The target was a DUF3291 domain-containing protein.

Target sequence: MNKFHLAQVNIAKMLGSFNDPVMKPFFDNVERMNAIADSSPGFVWRLKDEDKEEATHLFKEDNLIINLSVWESPKDLFNYTYHSGHIEVFKRKKEWFSKLKMLHMAFWYIPEHTKPSIKEAHNRLMYINAYGETPYAFNFKNIFSAEDALDYKPITQ

Starting nanobody (VHH), numbered sequentially along the chain: QVQLQESGGGLVQAGGSLRLSCVASGRTLSGNGFVWFRQAPGKERKFVAAIFGKNTFYAESVKGRFTISRDNAKNTVHLQMNSLKPEDTAVYYCHSGDDNLEDSYWGKGTQVTVSS

Co-folded model of the target and the binder:
């Protein structure tokens, strides 16, 4: 099926505010990480100007970073996630982010040429936390096809 | 405390095979993904292969030659490396993380040297 792309969200709670010196090394790397993603095979789109008030309201959390992006396939997202300079930032995660007591990463399929919203991302995150990996919301542990997603009937929340 | 320990490295001729193992101790990591990385001298650490649940992933440079597998009963991951080439020479590291990548553990590495 060539009519679908993979949307991905992850959230992270910073140990300090945007201006806190503890966060500086993370933010010094953000431009480079975004450039790596933008040039990665299968990259389609990423959220650049998130509405921080909407994000805080939906997630009921201060100091959240929301990463929302679209990829041509789960393999393309995986290659970015575990390849290149992203790994070096990944190794230092505990320096900048608190441990969340929830699943804070989810993938889902969207039609080509569409963009996910933060509200949709929130719904998908809540779903994977309530029901685990399904074709509606999943992660690398259990990868579904776009056909699986078309056949799946989400449970009403 | 969780520890990952790699083994099975060594010196081998080009075209040969090695089987690496990564044993987790301290607690069961059966729900975690496992990733093999390698680092050649003076280079950055690079992805080699991964296993998450039933899904496996391979770097293009090793696809068809390396096979990742896991034995949850023994809390162990293996990397079978066939048709080894001199460019496969590196320290191989085992990494384990959960769905959130919150439980991020690294081994100390095992040296693989492939002679021409």
């Amino acid at each position: 099926m060539n009519k679908f792309h993979l949307a991905q969200v992850n959230i992270a709670k910073m140990l300090g505010s945007f201006n806190d010196p503890v966060m500086k090394p993370f933010f010094d790397n953000v431009e480079r990480m975004n450039a790596i993603a933008d040039s990665s095979p299968g990259f389609v789109w990423r959220l650049k100007d998130e509405d921080k008030e909407e994000a805080t309201h939906l997630f009921k959390e201060d100091n959240l970073i929301i990463n929302l992006s679209v990829w041509e396939s789960p393999k393309d997202l995986f290659n970015y996630t575990y390849h290149s300079g992203h790994i070096e930032v990944f190794k230092r995660k505990k320096e900048w982010f608190s441990k969340l007591k929830m699943l804070h990463m989810a993938f889902w399929y969207i039609p080509e040429h569409t963009k996910p919203s933060i509200k949709e991302a929130h719904n998908r995150l809540m779903y994977i936390n309530a029901y685990g990996e399904t074709p509606y919301a999943f992660n690398f542990k259990n990868i579904f096809s776009a056909e699986d997603a078309l056949d799946y009937k989400p449970i009403t929340q | 405390q969780v520890q990952l320990q790699e083994s099975g490295g060594g010196l081998v001729q080009a075209g040969g095979s090695l089987r690496l193992s990564c044993v987790a101790s301290g607690r069961t990591l059966s729900g975690n993904g496992f990733v093999w990385f390698r680092q050649a001298p003076g280079k950055e650490r690079k992805f080699v292969a991964a296993i998450f649940g039933k899904n496996t992933f391979y770097a293009e440079s090793v696809k068809g030659r390396f096979t990742i597998s896991r034995d949850n009963a023994k809390n162990t991951v293996h990397l079978q490396m066939n048709s080894l080439k001199p460019e496969d020479t590196a320290v191989y590291y085992c990494h384990s993380g959960d769905d959130n990548l919150e439980d991020s553990y690294w081994g100390k590495g095992t040296q693989v040297t492939v002679s021409s």

All structures and outcomes below were predicted computationally, and none was tested by experiment.

## Step 1: F57L

Relative to the starting design, the first template, F57L greatly weakened the predicted association. In CDR2, Phe57 had rested against target Phe78 and Ile143, whereas the leucine variant could not be placed reliably. The smaller side chain may have covered this hydrophobic patch poorly, and phenylalanine was retained.

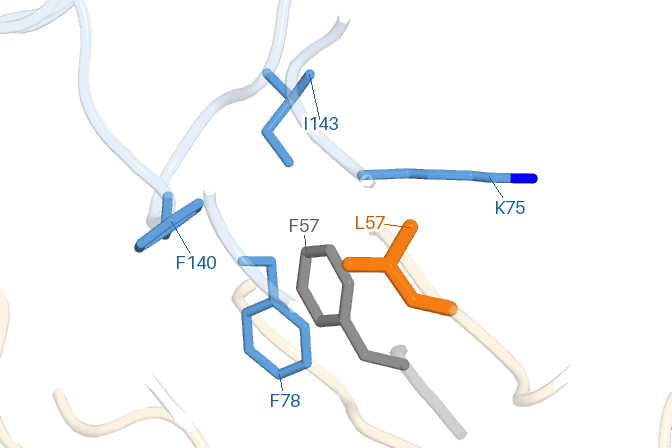
F57L near target Lys75, Phe78, Phe140 and Ile143, with the old side chain gray, the new one orange and target residues blue. In every panel, a dashed line is a polar contact in that particular model; the discussion ignores those that don't recur across predictions.

## Step 2: N55K

N55K sharply lowered predicted affinity and was discarded. Asn55 in CDR2 had hydrogen-bonded to the backbone of target Phe140 and Lys141 and touched Ile143. With lysine, no dependable binding geometry emerged, suggesting that a long, charged side chain could not stand in for the short amide.

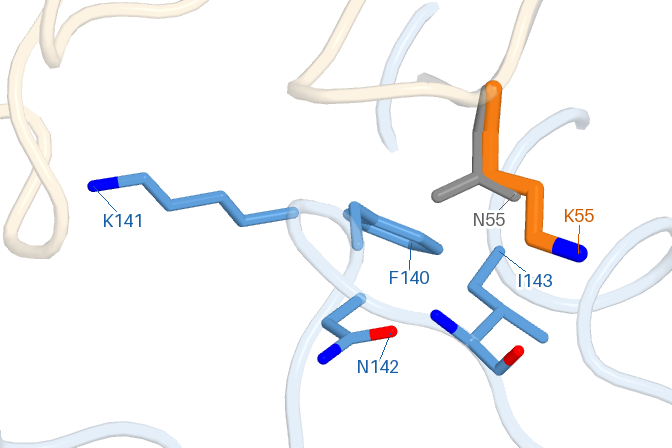
N55K, with the variant superimposed on the template's pose, beside target Phe140, Lys141, Asn142 and Ile143.

## Step 3: E102Q

With E102Q, binding was expected to be comparable, and the template was unchanged. Glu102 in CDR3 had formed a salt bridge with target Lys93 and a hydrogen bond with His104. Glutamine lost both but still lay against target Lys99 and His104, and its new hydrogen bond to the Leu100 backbone may have compensated.

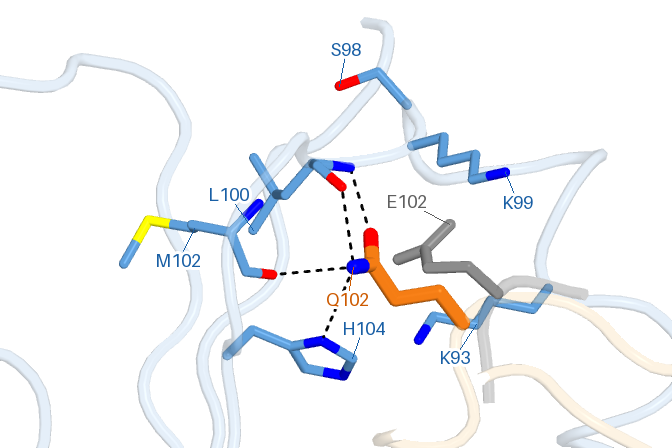
E102Q among target Lys93, Lys99, Leu100 and His104.

## Step 4: K54Y

For K54Y, the predicted outcome was a large loss of affinity, so lysine stayed. Lys54 in CDR2 had only grazed target Lys141, and tyrosine made no persistent contact. The contacts did not explain the loss.

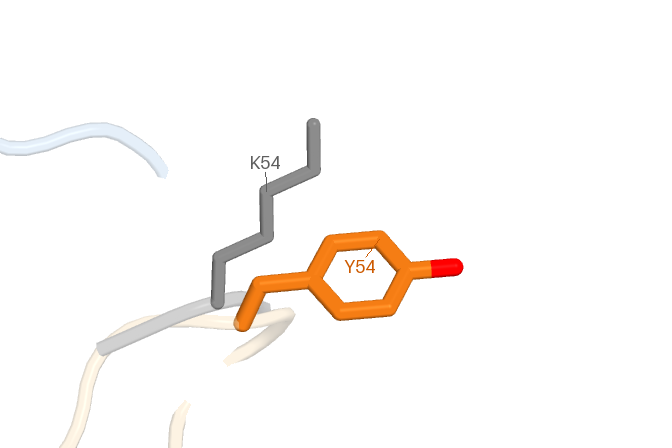
K54Y, with no target residue close enough to be drawn.

## Step 5: N55D

With N55D in place, the nanobody was predicted to bind far worse, and the replacement was dropped. Binder Asn55 had bonded to the target backbone at Phe140 and Lys141, but the variant's placement was uncertain. Aspartate is similar in size yet charged and lacks the amide's donor group, which suggested that hydrogen-bond donation mattered here.

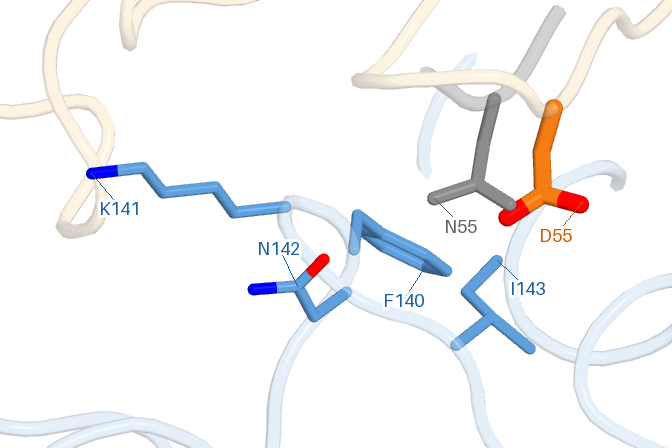
N55D beside target Phe140, Lys141, Asn142 and Ile143.

## Step 6: N100L

Relative to the template, N100L did not appreciably alter the modelled association and was not adopted. Asn100 in CDR3 had hydrogen-bonded to target Lys93 and to the backbone of Met102 and His104. Leucine instead met target Phe140, while binder Asp99 no longer sat near the like-charged target Glu133. Hydrophobic contact and reduced repulsion may have offset the lost bonds.

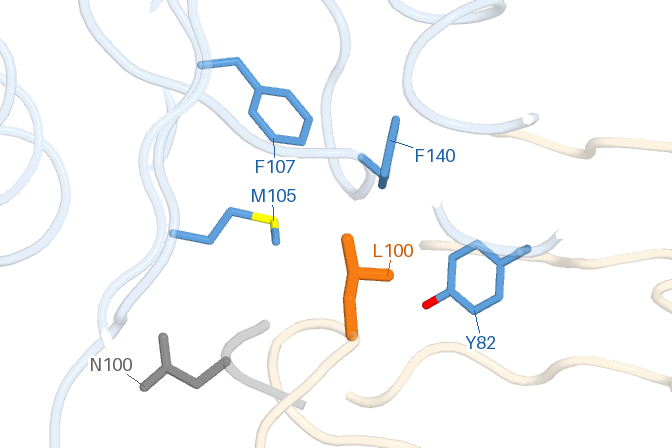
N100L, with the template superimposed on the new pose, near target Tyr82, Met105, Phe107 and Phe140.

## Step 7: S104Q

S104Q improved predicted affinity and entered the template. Ser104 in CDR3 had made no lasting contact, whereas glutamine hydrogen-bonded to the backbone of target Phe90, probably owing to its longer reach. Binder Asp103 also gained a salt bridge with target Lys94, and binder Asp99 packed against target Lys141, although binder Phe57 lost contact with target Ile143.

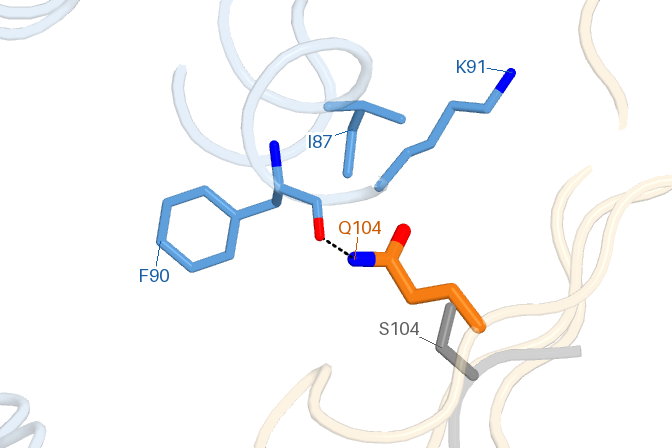
S104Q beside target Ile87, Phe90 and Lys91.

## Step 8: Q104R

With Q104R, binding was expected to be much poorer, so glutamine remained. Arginine lost the bond to target Phe90 and found no stable partner, and binder Asn100 lost its bond to target Lys93. A bulky cation may have been ill suited to this lysine-rich part of the target.

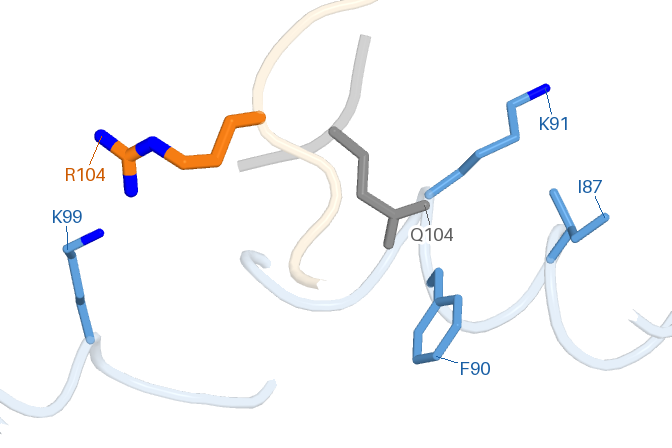
Q104R near target Ile87, Phe90, Lys91 and Lys99.

## Step 9: E102K

For E102K, the prediction was a loss of affinity, and the template stood. In this template, binder Glu102 touched target Lys99 and His104 and bonded to the Leu100 backbone. Lysine kept only the His104 contact, and binder Asn100 lost its bonds to target Lys93 and Met102. Since neutral glutamine had been tolerated earlier, positive charge near the target's lysines was a likely cause.

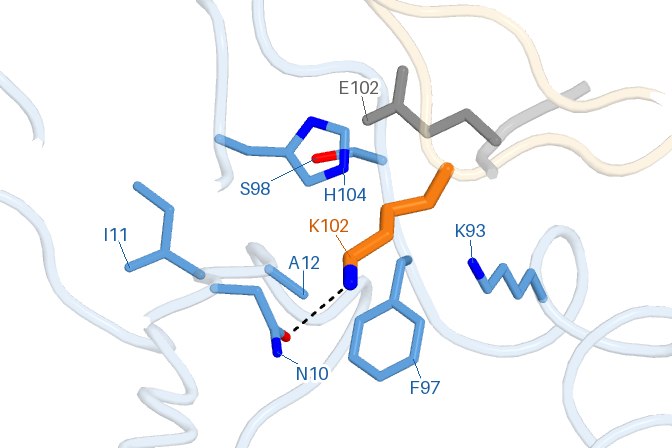
E102K near target Asn10, Lys93, Phe97, Ser98 and His104.

## Step 10: N100L

With N100L in place, now alongside Gln104, the nanobody was predicted to bind worse, and asparagine was kept. Leucine exchanged the hydrogen bonds of binder Asn100 for contacts with target Thr81 and Met105. Binder Asn55 also lost both its bonds to the target backbone, suggesting a wider shift of the interface. The effect of this replacement, neutral in step 6, thus appeared to depend on the template.

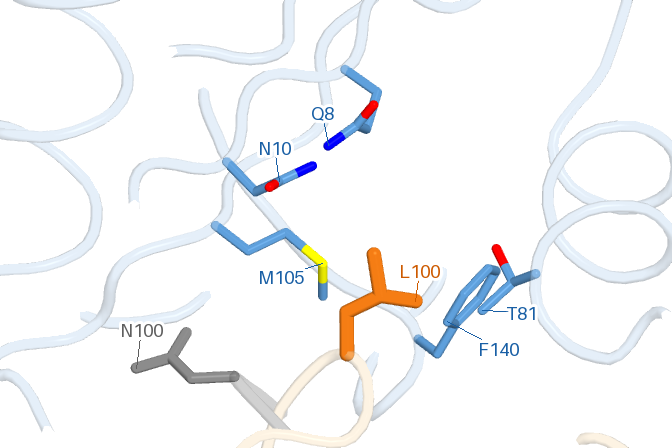
N100L, with the template superimposed on the new pose, near target Gln8, Asn10, Thr81, Met105 and Phe140.

## Step 11: N55W

Relative to the template, N55W greatly weakened the computed association and was rejected. Tryptophan still touched target Ile143 but lacked asparagine's bonds to the Phe140 and Lys141 backbone. Together with the lysine and aspartate results, this implied a need for a compact amide that hydrophobic bulk could not meet.

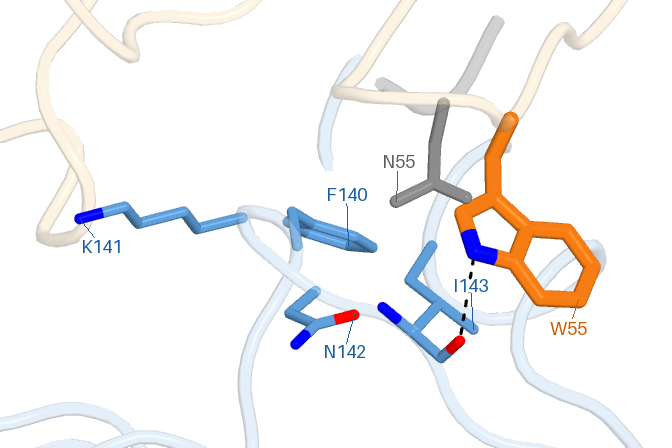
N55W beside target Phe140, Lys141, Asn142 and Ile143.

## Step 12: N100D

N100D reduced predicted affinity and was not carried forward. Aspartate lay against target Leu103 and His104 but made none of asparagine's hydrogen bonds to Lys93, Met102 and His104. A carboxylate cannot donate to backbone carbonyls, which may account for the decline.

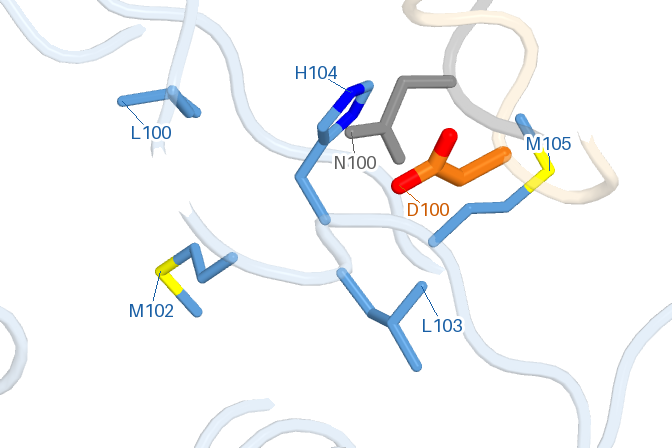
N100D among target Leu100, Met102, Leu103, His104 and Met105.

## Step 13: E102D

With E102D, binding was expected to be better, and the variant became the template. Aspartate gave up glutamate's contacts with target Leu100 and His104, stayed against Lys99 and formed a salt bridge with Lys93. Glutamate had made that bridge in some models but not in the preceding template, so the shorter acid may have positioned the charge more favorably.

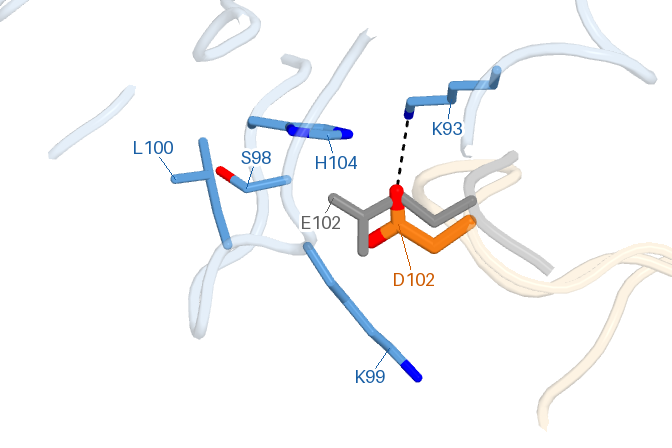
E102D among target Lys93, Lys99, Leu100 and His104.

## Step 14: G53R

For G53R, the predicted outcome was a gain of affinity, and it joined the template. Gly53 in CDR2 had scarcely reached target Lys141. Arginine lay along that lysine and formed a salt bridge with target Glu133, apparently outweighing the repulsion between the two cations. Binder Phe57 and Trp106 also gained contacts with target Phe140 and Ile87, respectively.

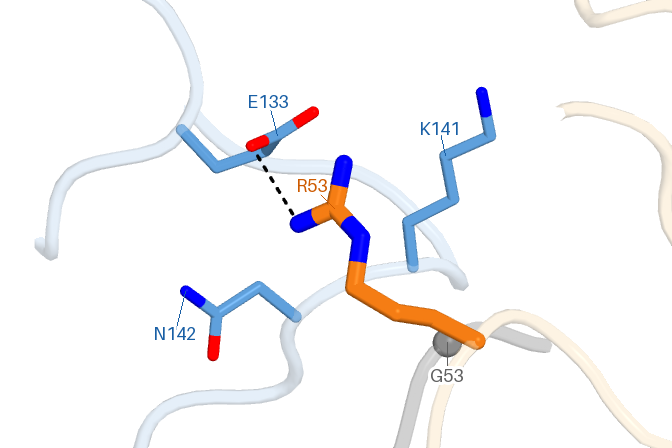
G53R beside target Glu133, Lys141 and Asn142.

## Step 15: N100Q

With N100Q in place, the nanobody was predicted to bind less well, so asparagine stayed. Glutamine kept the bonds to target Lys93 and His104 but engaged the backbone of Met105 instead of Met102. Elsewhere, binder Arg53 lost its salt bridge with target Glu133, and binder Gly31 its bond to target Lys141. The extra methylene may have nudged the loops out of position.

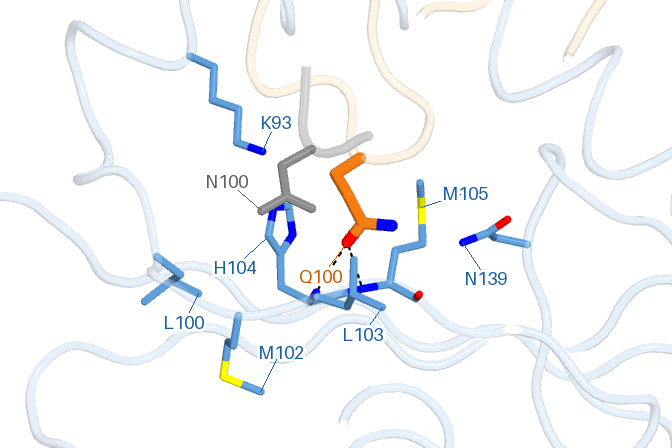
N100Q among target Lys93, Met102, Leu103, His104 and Met105.

## Step 16: K54R

Relative to the template, K54R left the predicted association about the same and was not adopted. Binder Lys54 had no consistent partner, and arginine only brushed target Asn142, as might be expected of a conservative replacement at the edge of the interface.

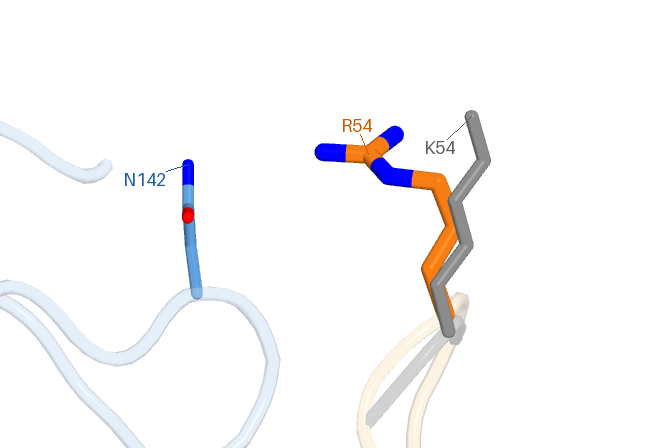
K54R beside target Asn142.

## Final design and target preferences

The best design carried G53R, E102D and S104Q. It was predicted to bind far better than the starting nanobody, and its interface was modelled with confidence.

Final sequence: QVQLQESGGGLVQAGGSLRLSCVASGRTLSGNGFVWFRQAPGKERKFVAAIFRKNTFYAESVKGRFTISRDNAKNTVHLQMNSLKPEDTAVYYCHSGDDNLDDQYWGKGTQVTVSS

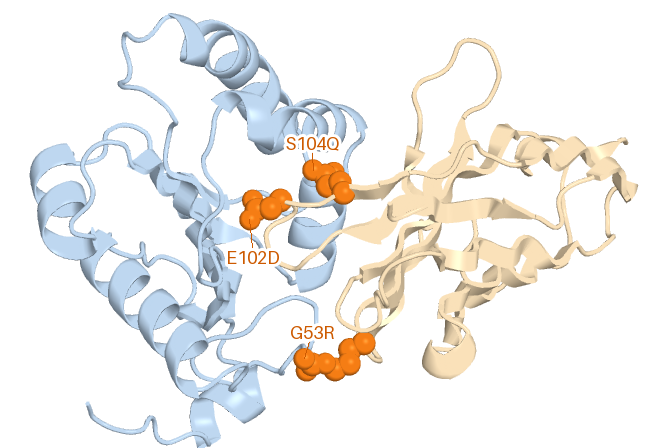
The final complex, with the target pale blue, the binder pale orange and the side chains changed by G53R, E102D and S104Q as orange spheres.

The predictions favored a hydrophobic center flanked by closely fitted polar groups. Binder Val35, Phe47, Ala50, Phe52 and Phe57 covered the patch formed by target Phe78, Tyr82 and Phe140, while binder Phe37, Leu101 and Trp106 met target Ile87 and Phe90. Of these binder positions, only 57 was varied, and there phenylalanine was strongly preferred to leucine.

Where the target exposed its backbone, the models favored neutral amides of suitable length: asparagine at binder positions 55 and 100, and glutamine at 104. Charges were paired, with binder Asp99, Asp102 and Asp103 facing target lysines and binder Arg53 reaching target Glu133.

The predictions argued against positive charge at binder positions 102 and 104, charged or bulky residues at 55, and tyrosine at 54, where lysine or arginine served. At position 100, aspartate and glutamine lowered predicted affinity, and leucine was neutral at best.